Side-chain replacements in an antibody against human methylmalonyl-CoA epimerase

A phenylalanine on a strand of human mitochondrial methylmalonyl-CoA epimerase offered its aromatic ring to the binder, amid a site built largely from strands and loops. The binder was an antibody Fv, made of heavy and light variable domains. All structures and changes in binding described here were computed, and none was checked by experiment.

Target sequence: QVTGSVWNLGRLNHVAIAVPDLEKAAAFYKNILGAQVSEAVPLPEHGVSVVFVNLGNTKMELLHPLGRDSPIAGFLQKNKAGGMHHICIEVDNINAAVMDLKKKKIRSLSEEVKIGAHGKPVIFLHPKDCGGVLVELEQA

Starting antibody: VH: EVQLVQSGAEVKKPGASVKVSCKASGYNITTYIMHWVRQAPGQGLEWIGGIFLSIDYTIYRRKFQGRVTMTADTSTSTVYMELSSLRSEDTAVYYCARLSKRGEAYWGQGTLVTVSS VL: DVQVTQSPSSLSASVGDRVTITCRSSQSLTSEDGKTFLSWYLHKPGKAPQLLIYEASNRASGVPDRFSGSGSGTDFTLTISSLQPEDFATYYCMQLYGLRNTFGQGTKVEIK

Residues are numbered sequentially along each chain, without an antibody numbering scheme, and those marked heavy or light belong to the binder. At the start, the first heavy-chain binding loop ran along target Gln36 to Glu39, the second covered target Phe52, and the third reached target Glu23 and Pro42. The light chain met target Val41 to Pro44 and Leu66 to Arg68. Each trial made one replacement in the incumbent, the best design so far.

Trial 1 changed heavy serine 54 to glutamine. The serine only grazed target Ser38, Phe52, Asn54 and Lys59. The replacement was predicted to be harmless but no real help, and the incumbent stayed. Glutamine hydrogen-bonded to target Gln36 and the Phe52 backbone and rested against Ser38 and Phe52, while heavy Asn28 lost its bond to Gln36. The new bonds may only have repaid the cost of taking a polar group out of water.

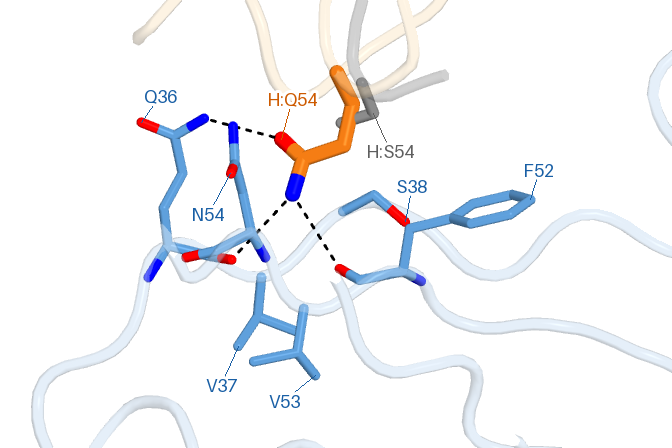
Heavy serine 54 (gray) to glutamine (orange), with target Gln36, Ser38, Phe52 and Asn54 in blue. Here and below, any dashes link polar atoms that lie close in one sampled model; the description keeps to bonds found in a majority of the models.

Trial 2 changed light glutamate 32 to glutamine. The glutamate lay against target Gly67 and Arg68, forming a salt bridge with the arginine and a hydrogen bond to its backbone. Predicted affinity hardly moved, and the replacement was not kept. Glutamine bonded to target Asp69 instead, and light Asp33 picked up target Leu66 and Gly67, suggesting that the salt bridge was replaceable.

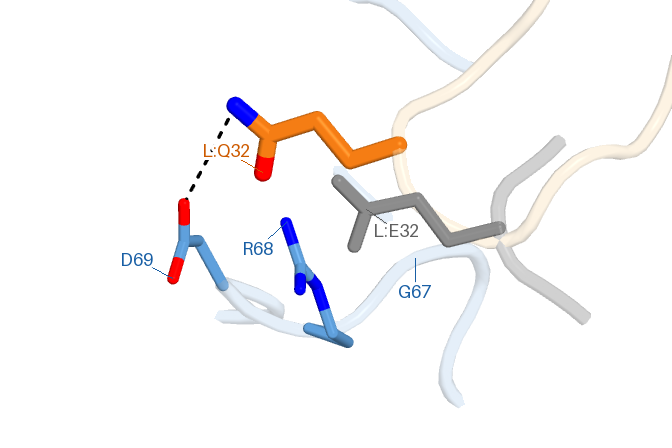
Light glutamate 32 to glutamine, beside target Gly67, Arg68 and Asp69.

Trial 3 changed heavy serine 54 to tryptophan, again where serine skimmed target Phe52 and its neighbours. This was predicted to be very harmful, and the incumbent stood. The model gave no reliable bound arrangement, so no new contacts could be read. The large, rigid ring system may simply not have fitted.

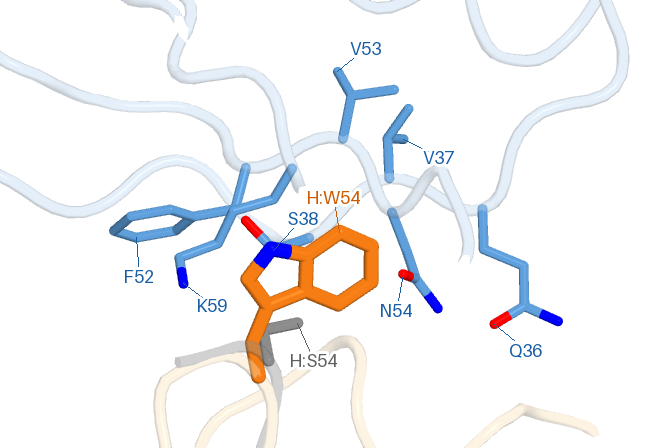
Heavy serine 54 to tryptophan, with target Gln36, Ser38, Phe52 and Lys59.

Trial 4 changed heavy tyrosine 32 to arginine. The tyrosine leaned on target Glu39. The replacement was expected to reduce affinity and was dropped. Arginine kept that contact and added a salt bridge to Glu39, but the bond from heavy Asn28 to target Gln36 and the bridge from light Glu32 to target Arg68 disappeared. A new charge pair apparently could not make up for the lost ring or the changes elsewhere.

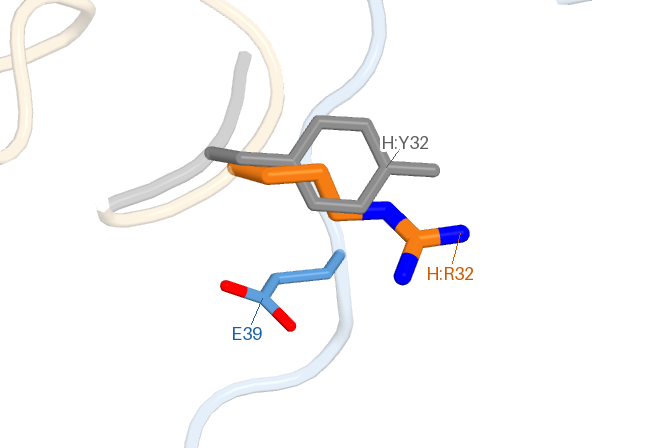
Heavy tyrosine 32 to arginine, next to target Glu39.

Trial 5 changed heavy serine 54 to methionine, at the same loose contact with target Ser38, Phe52, Asn54 and Lys59. It was expected to enhance affinity greatly, and this design became the incumbent. Methionine settled against target Gln36, Ser38, Phe52 and Asn54. Elsewhere, heavy Lys101 gained a salt bridge to target Glu39, light Tyr97 reached target Leu66, and heavy Thr30 lost its bond to target Gln36. A flexible, nonpolar chain probably filled space that serine left empty, without glutamine's polarity or tryptophan's bulk.

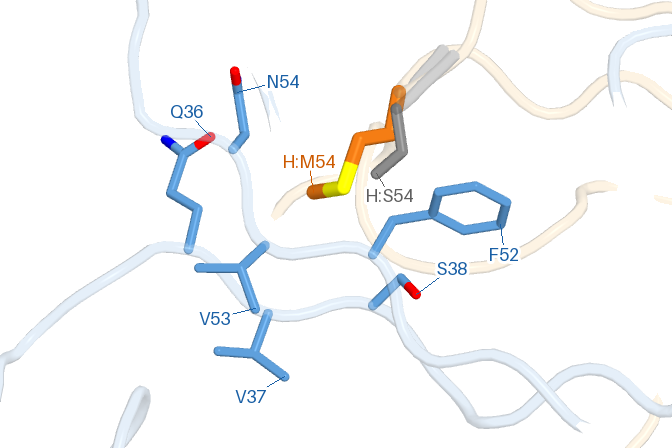
Heavy serine 54 to methionine, among target Gln36, Ser38, Phe52 and Asn54.

Trial 6 changed heavy threonine 30 to asparagine. By now the threonine had no lasting contact with the target. The replacement was predicted to be neutral and was set aside. Asparagine just brushed target Gln36, which heavy Thr31 now also touched, while heavy Tyr57 lost target His118 and Gly119. Position 30 seemed too peripheral to matter much.

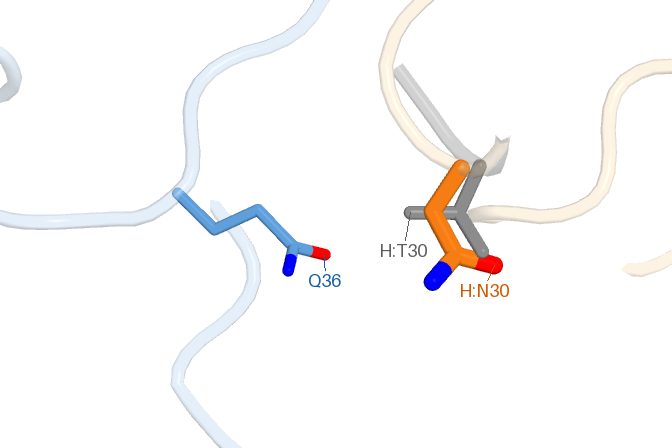
Heavy threonine 30 to asparagine, near target Gln36.

Trial 7 changed heavy isoleucine 55 to phenylalanine. The isoleucine sat against target Phe52 and Lys59. A large reduction in affinity was expected, so isoleucine stayed. The new ring touched target Phe52, Ala117 and His118, but heavy Met54 lost target Gln36 and Ser38, and heavy Tyr57 lost target Gly119. The bulkier residue probably pushed its loop neighbours out of place.

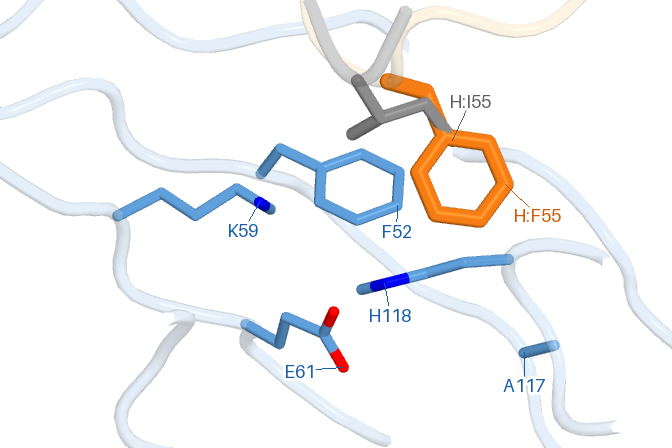
Heavy isoleucine 55 to phenylalanine, with target Phe52, Lys59, Ala117 and His118.

Trial 8 changed heavy isoleucine 55 to methionine, at that same contact with target Phe52 and Lys59. It was predicted to be harmful, though less so than phenylalanine, and was discarded. Methionine met target Phe52 and His118, and again heavy Met54 lost target Gln36 and heavy Tyr57 lost target Gly119. Being nonpolar was apparently insufficient here, where isoleucine's compact, branched shape may have seated the loop.

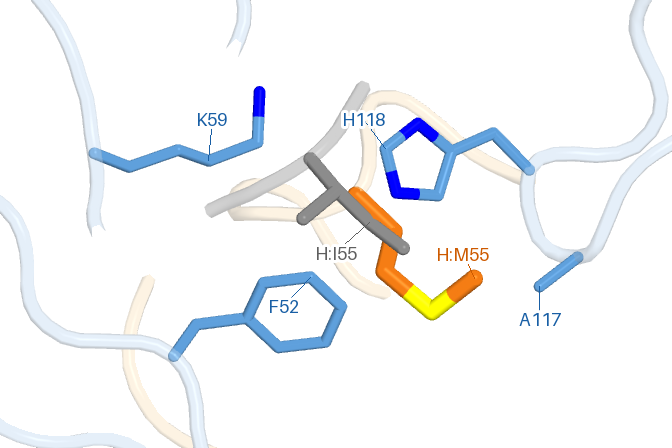
Heavy isoleucine 55 to methionine, beside target Phe52, Lys59 and His118.

Trial 9 changed light glutamate 32 to serine. In this incumbent the glutamate touched target Gly67 and Arg68 without a salt bridge. The replacement was predicted to be harmless, with no gain to carry forward. Serine kept both contacts and hydrogen-bonded to the backbone of each residue, another sign that the negative charge was dispensable.

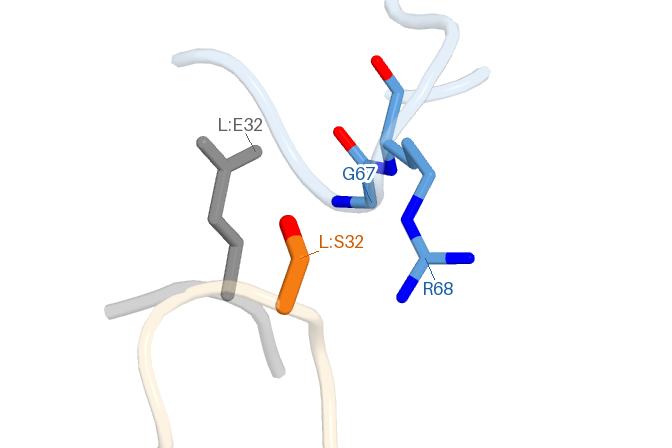
Light glutamate 32 to serine, with target Gly67 and Arg68.

Trial 10 changed light glutamate 32 to isoleucine, again opposite target Gly67 and Arg68. Predicted to be slightly helpful, it was carried into the incumbent. Isoleucine lay along target Leu66, Gly67 and Arg68, its backbone hydrogen-bonded to that of Leu66, and light Asp33 gained a bond to target His64. Nonpolar contact with the leucine may have supplied what the polar residues had not.

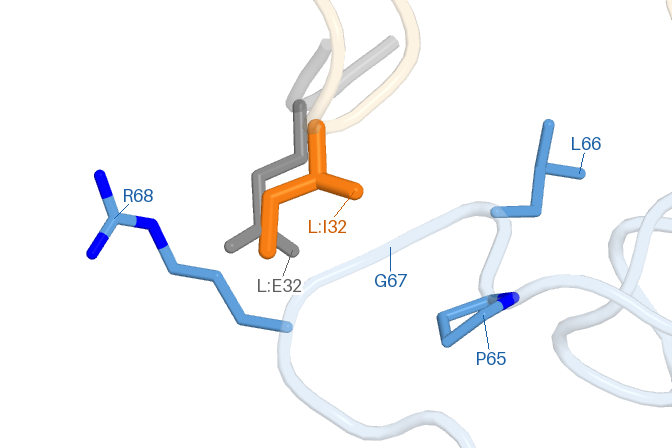
Light glutamate 32 to isoleucine, along target Pro65, Leu66, Gly67 and Arg68.

Trial 11 changed light glycine 98 to serine. The glycine shared a backbone hydrogen bond with target Pro42. Affinity was expected to stay about level, and glycine remained. Serine lacked that bond and only skimmed target Pro44, while light Leu99 lost target Val41. The contacts alone did not explain why these losses cost so little.

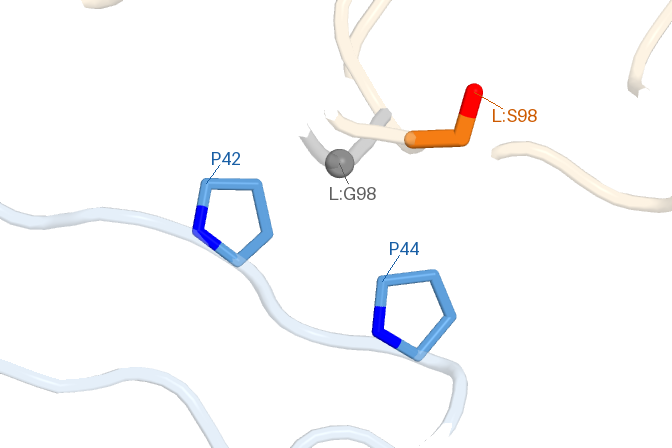
Light glycine 98 to serine, near target Pro42 and Pro44.

Trial 12 changed light tyrosine 97 to isoleucine. The tyrosine rested on target Pro44 and Leu66. The replacement was predicted to be neither helpful nor harmful, leaving the incumbent in place. Isoleucine touched target Pro42 and Pro44, probably trading one nonpolar contact for another of similar worth.

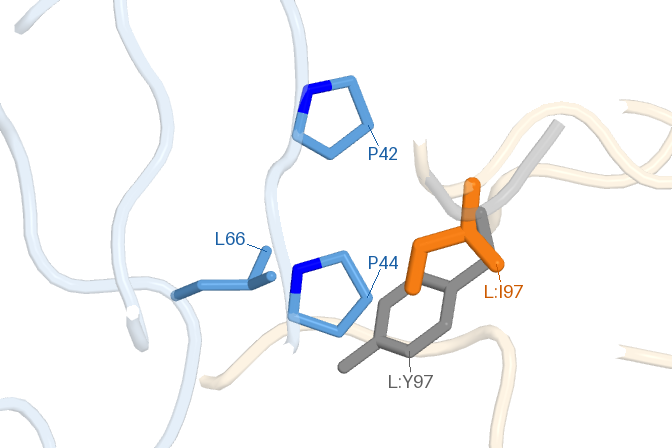
Light tyrosine 97 to isoleucine, with target Pro42, Pro44 and Leu66.

Trial 13 changed heavy methionine 54 to serine. The methionine lay against target Gln36, Ser38, Phe52 and Asn54. This reversal was expected to reduce affinity, and methionine was retained. Serine again made only glancing contact, although heavy Asn28 and Thr30 regained hydrogen bonds to target Gln36. Filling the space seemed to be worth more than those bonds.

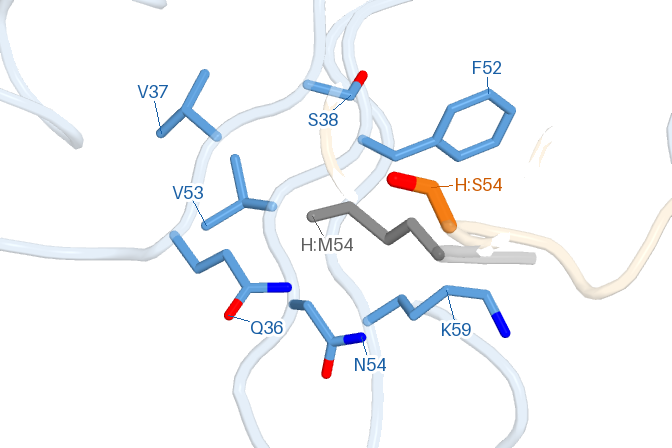
Heavy methionine 54 to serine, among target Gln36, Ser38, Phe52, Asn54 and Lys59.

Trial 14 changed heavy tyrosine 57 to arginine. The tyrosine covered target His118 and Gly119. A slight enhancement of affinity was expected, and the variant became the incumbent. Arginine preserved both contacts and hydrogen-bonded to the backbone of target Ala117, while heavy Asn28 recovered its bond to target Gln36. The long side chain probably stood in for the ring while its tip reached a backbone carbonyl.

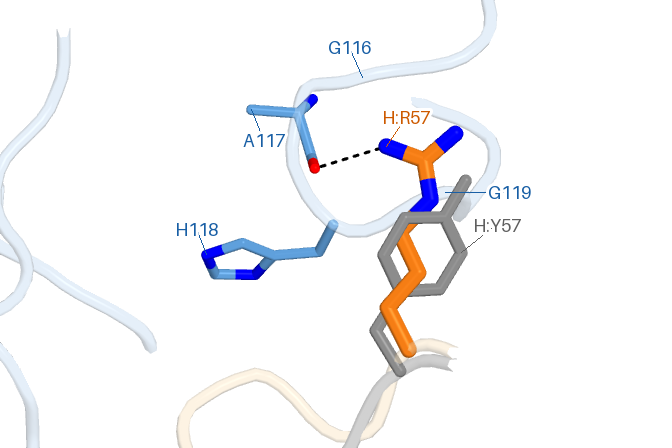
Heavy tyrosine 57 to arginine, beside target Ala117, His118 and Gly119.

Trial 15 changed heavy threonine 31 to valine. The threonine touched target Val37 and shared a backbone hydrogen bond with target Glu39. The replacement was predicted to be harmful and was not adopted. Valine kept these interactions and added target Gln36 and Ser38, while the bond to Gln36 passed from heavy Asn28 to heavy Thr30. These contacts did not explain the loss, though threonine's hydroxyl may have suited the polar surroundings better.

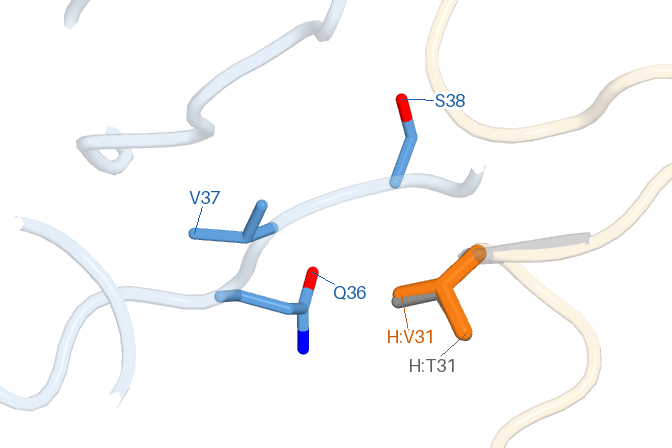
Heavy threonine 31 to valine, with target Gln36, Val37 and Ser38.

The best design overall came from trial 14 and combined heavy serine 54 to methionine, light glutamate 32 to isoleucine and heavy tyrosine 57 to arginine. It was predicted to bind far better than the start, and its interface was modelled with confidence.

Final antibody: VH: EVQLVQSGAEVKKPGASVKVSCKASGYNITTYIMHWVRQAPGQGLEWIGGIFLMIDRTIYRRKFQGRVTMTADTSTSTVYMELSSLRSEDTAVYYCARLSKRGEAYWGQGTLVTVSS VL: DVQVTQSPSSLSASVGDRVTITCRSSQSLTSIDGKTFLSWYLHKPGKAPQLLIYEASNRASGVPDRFSGSGSGTDFTLTISSLQPEDFATYYCMQLYGLRNTFGQGTKVEIK

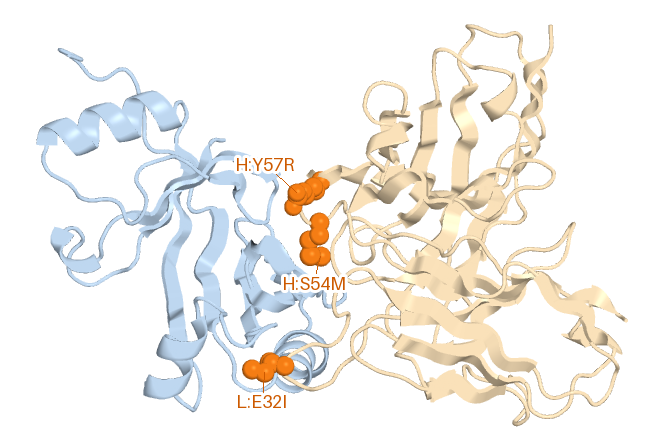
The final complex, with the target pale blue, the antibody pale orange and the side chains that differ from the start as orange spheres.

The predictions chiefly favored a close nonpolar fit around target Phe52, with flexible methionine at heavy 54 and compact isoleucine at heavy 55. Smaller gains came from isoleucine at light 32, beside target Leu66, and arginine at heavy 57, within reach of the target Ala117 backbone. Along target Val37 to Glu39, threonine was preferred at heavy 31 and tyrosine at heavy 32. Heavy Phe52 and the salt bridges from heavy Lys101 and Arg102 to target Glu39 and Glu23, respectively, also belonged to the modelled interface but were never varied. Heavy 30, light 97 and light 98 tolerated the replacements tried.

The predictions argued against aromatic bulk at heavy 54 or 55, serine at heavy 54, methionine at heavy 55, valine at heavy 31 and arginine at heavy 32. An extra hydrogen bond or salt bridge did not ensure a predicted gain, and the favored side chains were those that appeared to fit the available space without unseating their neighbours.